# Editing an antibody against a DUF406 family protein

The target was a DUF406 family protein from Oceanospirillales, or possibly one domain of it: MIKENDITCTACNVMDIGTIIQESDTLAHMRLSGENMDTLQQTLTDLAREVENEPCEIKVIELDNGEREMAFDFSCAAEKLIFEMRARRLM

The starting binder was an antibody Fv, with a heavy and a light chain: VH: QVKLVESGGGVVQPGRSLRLSCEASGFLVSLNGMHWVRQAPGKGLEWVAVIWFHGGRKYYADSVKGRFTISRDNSKNTVFMQMDSLRAEDTAVYYCHRPPNKYEPDLDYWGQGTLVTVSS VL: DIQMTQSPSTLSASVGDRVTITCRASQFISKQLAWYQQKPGKAPKLLIYKASNLKSGVPSRFSGSGSETHFTLTISSLQPDDVATYYCQEQSSRKYTFGQGTKVEIK

This is the structural model for those sequences.
Amino acid sequence: MIKENDITCTACNVMDIGTIIQESDTLAHMRLSGENMDTLQQTLTDLAREVENEPCEIKVIELDNGEREMAFDFSCAAEKLIFEMRARRLM
Amino acid sequence: QVKLVESGGGVVQPGRSLRLSCEASGFLVSLNGMHWVRQAPGKGLEWVAVIWFHGGRKYYADSVKGRFTISRDNSKNTVFMQMDSLRAEDTAVYYCHRPPNKYEPDLDYWGQGTLVTVSS
Amino acid sequence: DIQMTQSPSTLSASVGDRVTITCRASQFISKQLAWYQQKPGKAPKLLIYKASNLKSGVPSRFSGSGSETHFTLTISSLQPDDVATYYCQEQSSRKYTFGQGTKVEIK
């Protein structure tokens, strides 16, 4: 079990705990490929909606090689980090 | 007992300015997205602005962008809206609003509203 | 920006009738939609959050349904206390847009 629930995502102030994580680092990128891209895109969208507190902005770009790039702009760095950790398990 | 109290409304001429205040009790404005919503007499609700919980990101309706500025003072637990270059179309009751969030999805708070009248 | 189109603008029904109000979003908003009730001279009051969740204390005759772009508020048996104006609000974008409102009256 990942302990992100113990971090209290509503308090996205990682500077108070002496870390060097930048508060402005709110953007996550995911590259999608393969036959299940539609399912992965929906799954990642659902994950972002679960993790967000303030609305996460999601952009999808179709690439020339048939792959997709998704960009997720979260309200704070902690939400972005939790999203990235959980997204890796789904990829 | 959560309470939001707006103040600072009044009658002003077009082109003038007003500053609205919304004082919160029972929760911290510093930990919540705080919104302004307005309603012209006899009309529907119109979302106006938000200041986000983290980083103080601010978003505005196109109708007020460049003229209105949302801000907060966490030491006073108060949200403000500076309204410059007021127009007759800005005549409305202005509500301070804290909508549901992820952690408190069942909680929704409104103030009583403050009337702004812009007339010549 | 997201546009919210609410219909009908006015609805007149008898006590006990089932009434339905619809709201359509110009973009995908998942289930990020709230329904508000407003009576004259009062601030709006939350009825439904996340499209289908009934706020504590709201009568069970109110229900919400829908996802993506099409949403419905239903009052299963209209009561006199339900005379009000109803608004949907998307809470998916960063600019929480309201619908135009539906005024509900009793015949």

Residues are numbered sequentially along each chain, and any not marked heavy or light belong to the target. Nothing here was measured: the structures and the outcomes all came from a predictive model.

The site ran from a helix bearing Thr45 and Arg49, through a loop spanning Glu52 to Cys56, into a strand beginning at Glu57, with Asp73 to Cys76 alongside. At the start, heavy Trp52 lay against Glu54 and Ser75, while heavy Lys102 hydrogen-bonded to the backbone of Glu50 and Val51. Heavy Arg57 and light Arg94 each formed a salt bridge with Asp73. A script chose the edits, applying them to the running best, initially the starting design.

Trial 1. Engineered into the starting design, light Q32T was predicted to preserve binding. The glutamine, in CDR-L1, had hydrogen-bonded to Glu52, whereas the shorter threonine rested against Arg49. Heavy Lys102 also settled against Glu52, so new contacts may have offset the lost bond. The edit was not kept.

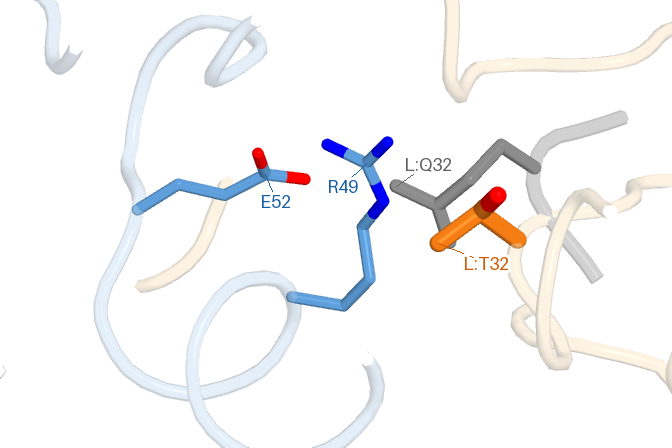
Light Q32T near Arg49 and Glu52, with the old side chain gray, the new one orange and the target's residues blue. Dashes in these pictures mark polar contacts in a single prediction; the description keeps to bonds found in a majority of the models.

Trial 2. Placed in the running best, light S30D seemed highly favorable to predicted binding. The serine in CDR-L1 had made no lasting contact with the target. Aspartate lay against Thr45 and formed a salt bridge with Arg49, and the antibody repositioned, with heavy Lys102 now reaching the backbone of Glu52. A negative charge facing the helix's arginine probably anchored this arrangement. This became the running best.

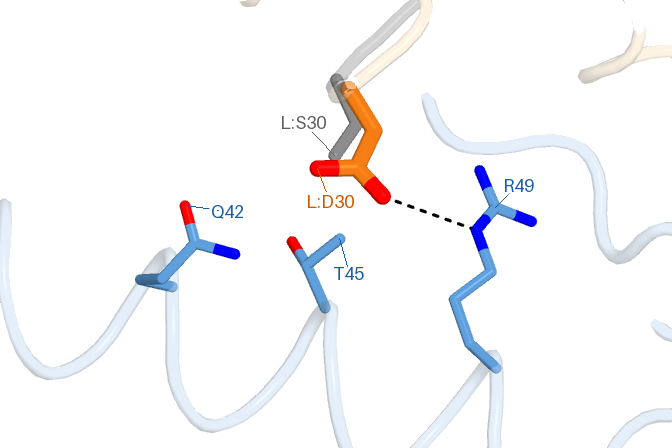
Light S30D with Gln42, Thr45 and Arg49, the old binder laid onto the new pose.

Trial 3. Given heavy K102N, the model expected greatly diminished binding. The lysine, in CDR-H3, had hydrogen-bonded to the backbone of Arg49, Glu50 and Glu52, where the helix gives way to the loop. Asparagine held on to Arg49 and Glu52 but lost Glu50. Carbonyls at the end of a helix welcome a positive charge, which a short, neutral amide presumably could not replace. Lysine stayed.

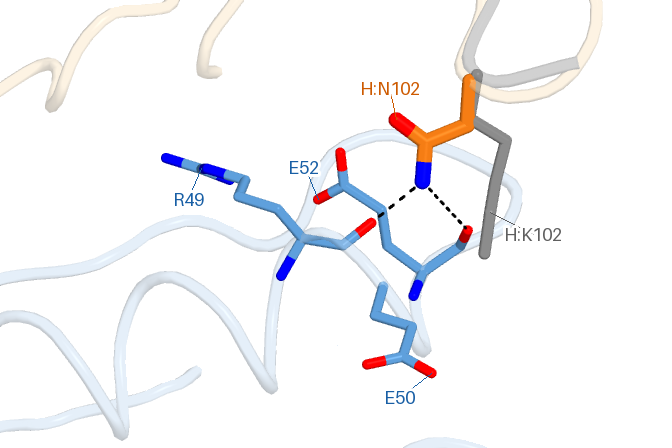
Heavy K102N with Arg49, Glu50 and Glu52, the old binder overlaid on the new pose.

Trial 4. Owing to light I29Y/R94P, the modelled complex weakened sharply. Light Ile29 had only grazed Arg49, and tyrosine found no stable partner. In CDR-L3, proline still touched Glu57 but lacked the backbone hydrogen bond that light Arg94 had made to it, and the antibody moved. Proline has no backbone NH to donate, which may have mattered, but the tyrosine could also have been responsible. Both edits were dropped.

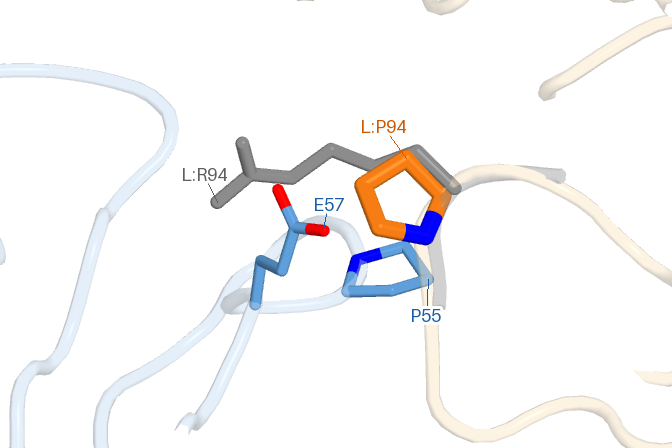
Light R94P with Pro55 and Glu57, the old binder laid onto the new pose.

Trial 5. Introduced into the running best, light D30T was predicted to loosen binding greatly. Threonine could lean on Arg49, but the aspartate's salt bridge and its contact with Thr45 were gone. As the antibody shifted, heavy Lys102 also let go of the Glu52 backbone. A small polar group was apparently no substitute for the charge, and aspartate remained.

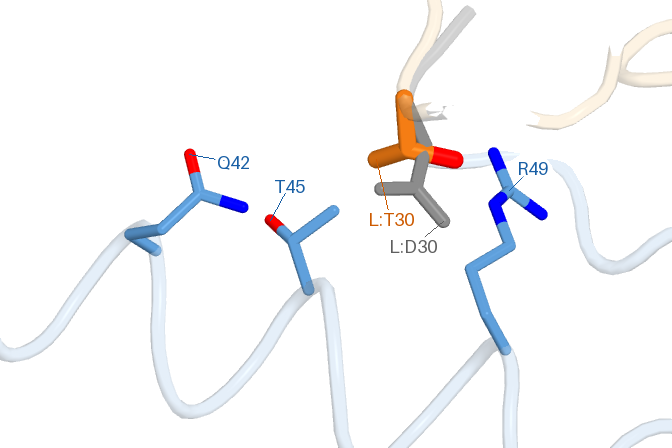
Light D30T with Gln42, Thr45 and Arg49, the old binder overlaid on the new pose.

Trial 6. In the model, light S92W appeared unfavorable to binding. The serine in CDR-L3 had merely brushed Arg49 and the stretch from Pro55 to Glu57. Tryptophan pressed against Thr45, Arg49 and Ile58, with hydrogen bonds to Arg49 and the Ile58 backbone. However, the antibody was displaced, and light Asp30 lost its salt bridge and ended up near the like-charged Asp46. The big ring probably cost its neighbor more than it gained for itself, and it was not kept.

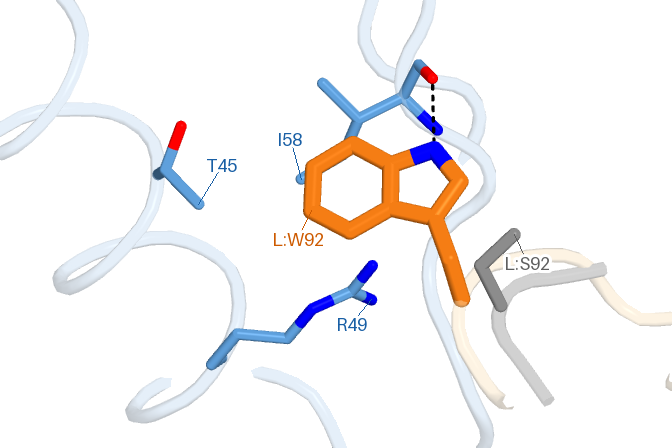
Light S92W with Thr45, Arg49 and Ile58.

Trial 7. With light D30M, the model expected much poorer binding. Methionine gave up the hold on Thr45 and Arg49 and only skimmed Gln42 and Asp46. The antibody moved, and heavy Arg57 regained its original salt bridge with Asp73, evidently without making up the loss. A greasy side chain seemed a poor match for this charged face of the helix, so the running best stood.

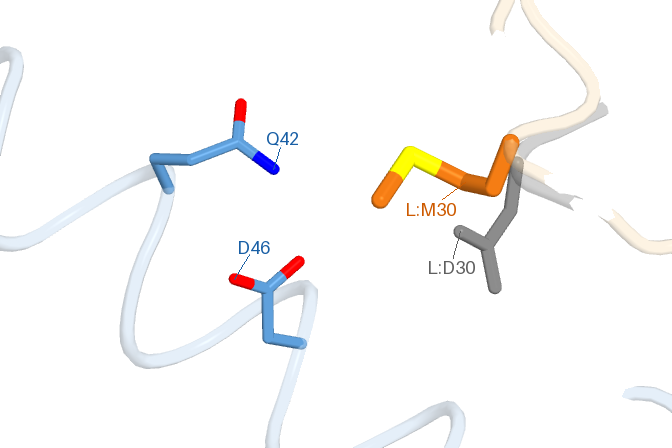
Light D30M with Gln42 and Asp46, the old binder laid onto the new pose.

Trial 8. As a result of light D30G, the predicted complex weakened greatly. The model could no longer place the antibody reliably, so there were no new contacts to interpret. Glycine removed the side chain that had met Thr45 and Arg49, and may also have made the loop more flexible. The edit was discarded.

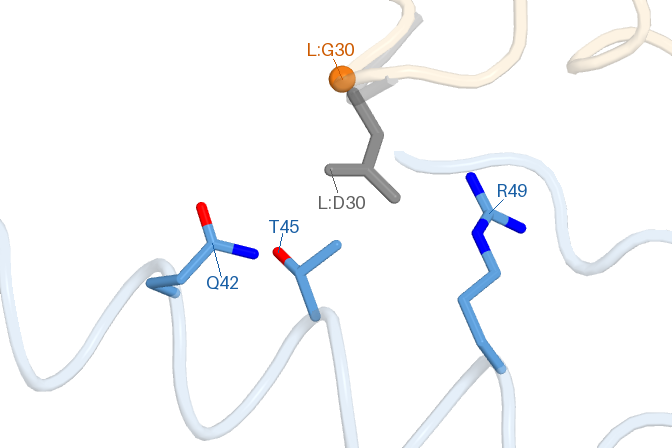
Light D30G with Gln42, Thr45 and Arg49, the variant laid onto the earlier design's pose.

Trial 9. Engineered into the running best, light S92N tightened predicted binding. Where serine had made only glancing contact, asparagine hydrogen-bonded to Arg49 and to the backbone of Ile58, linking the helix and the strand. Unlike tryptophan, it left the salt bridge of light Asp30 in place. Its amide can both donate and accept hydrogen bonds, and was probably compact enough to do so without crowding. The edit was carried forward.

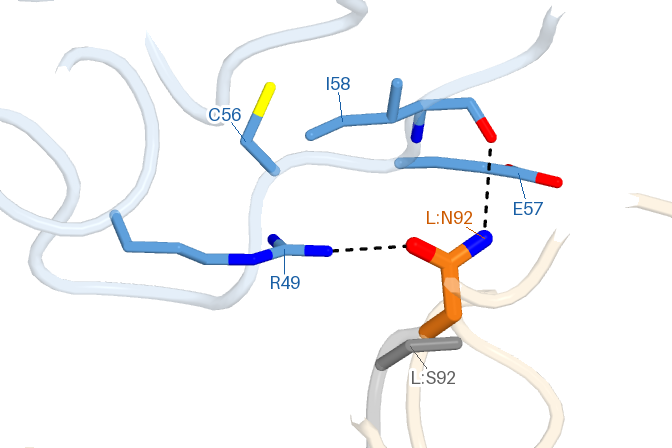
Light S92N with Arg49, Cys56, Glu57 and Ile58.

Trial 10. Heavy W52Y with light N92L seemed very unfavorable to modelled binding. Heavy Trp52, in CDR-H2, had rested on Glu54 and Pro55, and light Asn92 had bonded to Arg49 and Ile58. The variant had no dependable placement on the target. Tyrosine offers a smaller ring and leucine's side chain cannot hydrogen-bond, so either edit or both could have done the damage. Neither was kept.

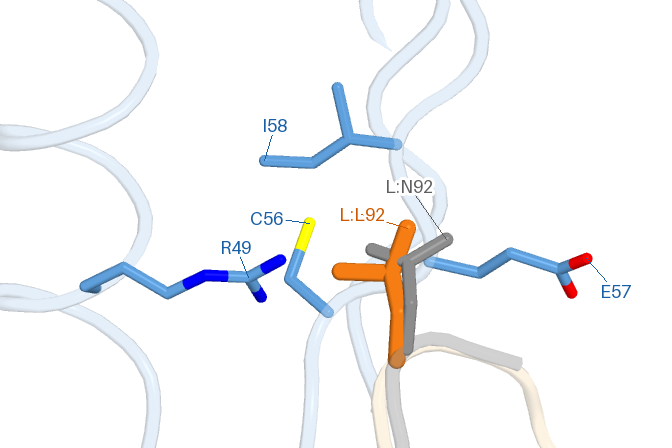
Light N92L with Arg49, Cys56, Glu57 and Ile58, the variant laid onto the earlier design's pose.

Trial 11. Given light D30T, now in a design carrying light Asn92, the model expected greatly diminished binding. The salt bridge vanished, and threonine made only faint contact with Thr45 and Arg49. The antibody shifted, and heavy His54 lost its hydrogen bonds to Glu54 and Ser75. The asparagine's bond to Arg49 had apparently not made the charge pair dispensable, and aspartate stayed.

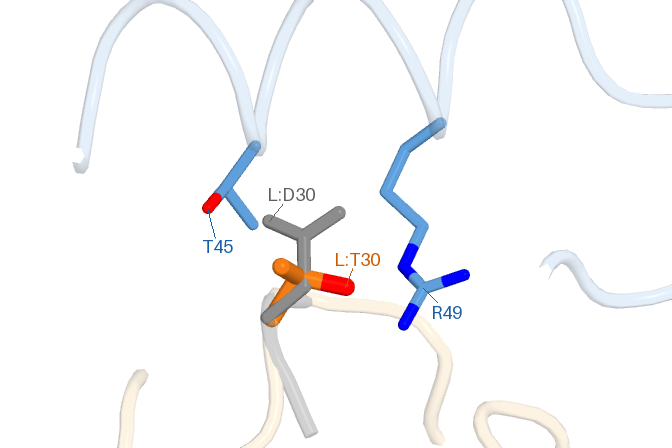
Light D30T with Thr45 and Arg49, the old binder overlaid on the new pose.

Trial 12. Owing to heavy K102R, the computed complex weakened. Arginine kept the positive charge and the bonds to the Glu50 and Glu52 backbone, and it also touched Asn53, but it missed the Arg49 backbone. Since asparagine had likewise satisfied only part of this cluster, lysine's compact charged tip on a long arm probably fitted it best. The running best was unchanged.

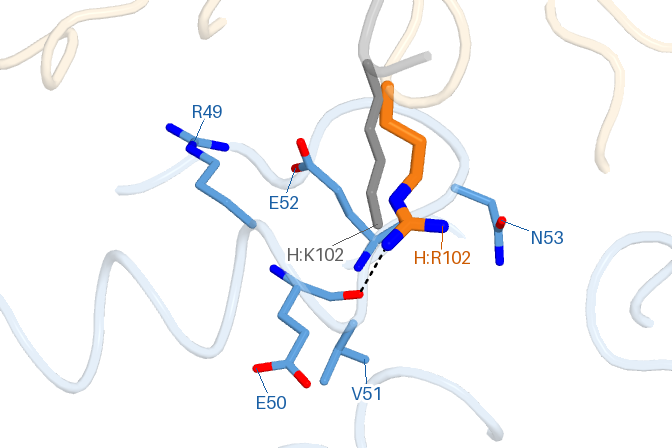
Heavy K102R with Arg49, Glu50, Val51, Glu52 and Asn53.

Trial 13. Built into the running best, heavy Y103D was predicted to leave binding about the same. The tyrosine in CDR-H3 had hydrogen-bonded to Asn53, while aspartate made no persistent contact. That bond probably contributed little, as is common when water can take over. With nothing gained, the tyrosine was retained.

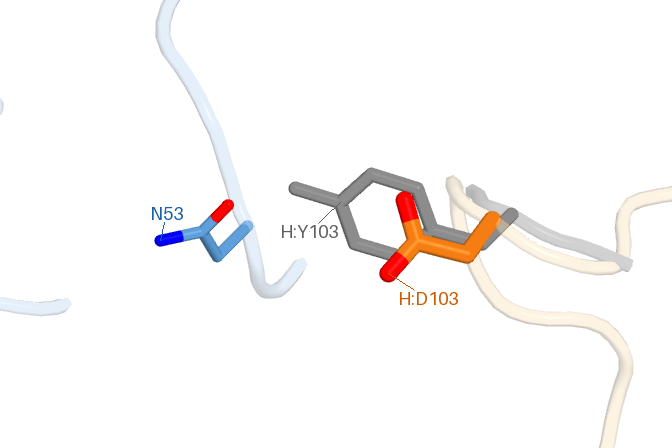
Heavy Y103D with Asn53.

Trial 14. Heavy F53I with light S93T appeared favorable to predicted binding. In CDR-H2, isoleucine lay against Glu54 and kept a backbone hydrogen bond to it, just as phenylalanine had. In CDR-L3, threonine touched Glu57 as serine had. The contacts therefore did not explain the gain. Both new residues are beta-branched and might have steadied their loops, but neither could be credited alone. The pair entered the running best.

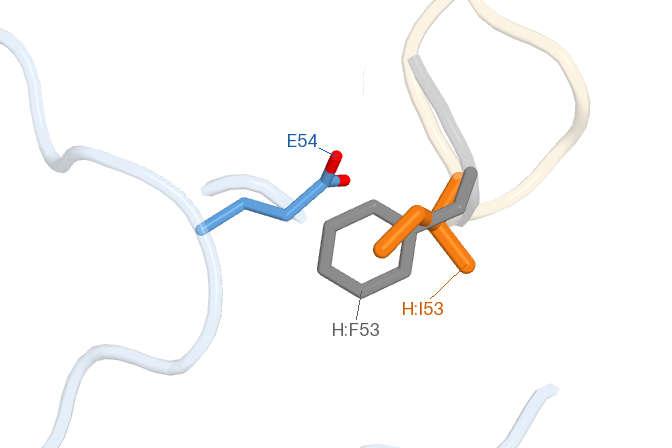
Heavy F53I with Glu54, the old binder laid onto the new pose.

Trial 15. Given heavy I53H, the model expected diminished binding. Histidine preserved the isoleucine's contacts with Glu54 and even added a hydrogen bond to it, so the contacts gave no clear reason for the decline. Perhaps the new bond did not repay the cost of stripping water from the polar groups. Isoleucine remained.

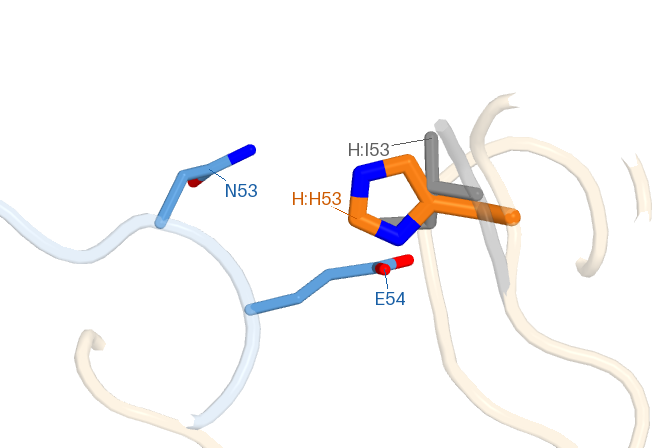
Heavy I53H with Asn53 and Glu54.

Trial 16. After heavy L28T, the modelled complex held much as before. Neither leucine nor threonine at this CDR-H1 position engaged the target consistently, which probably explains why trading a greasy side chain for a polar one mattered so little. The edit was not adopted.

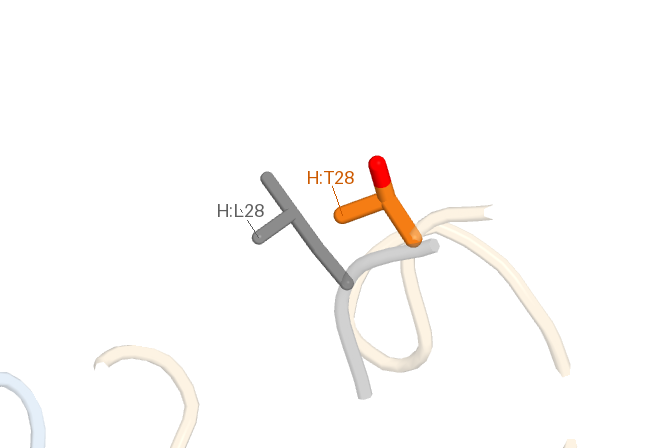
Heavy L28T, with no target residue close enough to be drawn.

Trial 17. Engineered into the running best, heavy R57Y with light F28A was predicted to loosen binding greatly. Heavy Arg57, in CDR-H2, had hydrogen-bonded to the Ser75 backbone, and light Phe28, in CDR-L1, had covered Ile58 and Val60 on the strand. The model found no trustworthy arrangement for the variant. Changing a polar anchor and removing a hydrophobic one may have freed opposite edges of the interface, though their shares could not be separated. Both edits were dropped.

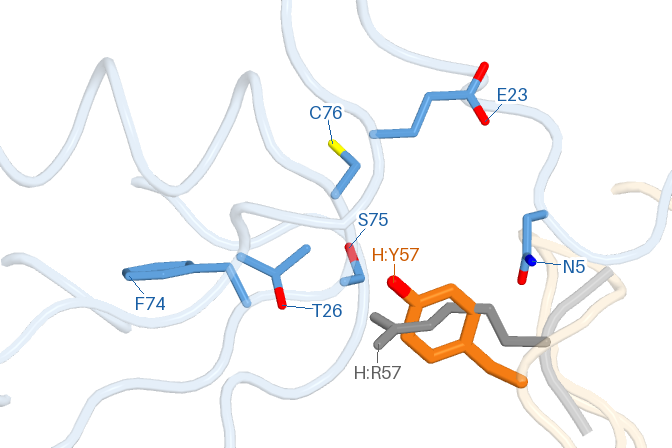
Heavy R57Y with Asn5, Glu23, Thr26, Phe74, Ser75 and Cys76.

The best design overall came from trial 14 and carried heavy F53I and light S30D/S92N/S93T. It was predicted to bind far better than the start, with a confidently modelled interface.

Its sequence was: VH: QVKLVESGGGVVQPGRSLRLSCEASGFLVSLNGMHWVRQAPGKGLEWVAVIWIHGGRKYYADSVKGRFTISRDNSKNTVFMQMDSLRAEDTAVYYCHRPPNKYEPDLDYWGQGTLVTVSS VL: DIQMTQSPSTLSASVGDRVTITCRASQFIDKQLAWYQQKPGKAPKLLIYKASNLKSGVPSRFSGSGSETHFTLTISSLQPDDVATYYCQEQNTRKYTFGQGTKVEIK

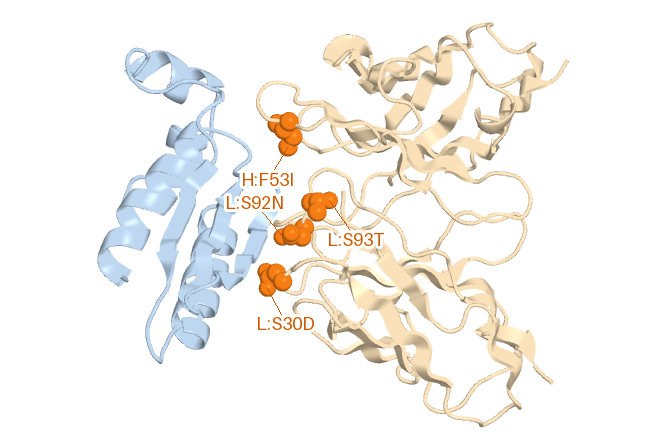
The whole final complex, with the target pale blue, the binder pale orange and the side chains that differ from the start as orange spheres.

Against this target, the predictions favored a binder organized around Arg49. They called for aspartate at light 30 to pair with its charge, and a compact amide at light 92 to link it to the Ile58 backbone. At heavy 102 they preferred lysine, reaching the carbonyls at the helix's end, over both asparagine and arginine.

Around that core, the favored design held the Glu54 loop with heavy Trp52, Ile53 and His54, with isoleucine preferred to histidine at heavy 53. Heavy Arg57 and light Arg94 supplied hydrogen bonds to the target's backbone, while light Phe28 and Thr93 lay along the strand. Heavy Trp52 and Arg57 and light Phe28 and Arg94 were replaced only in paired edits, all of which fared much worse, so they are worth keeping even though their individual importance remained uncertain. Light 32, heavy 28 and heavy 103 each tolerated the substitution tried. Above all, the predictions argued against a neutral residue at light 30, and against bulk at light 92 that pulls the aspartate away from Arg49.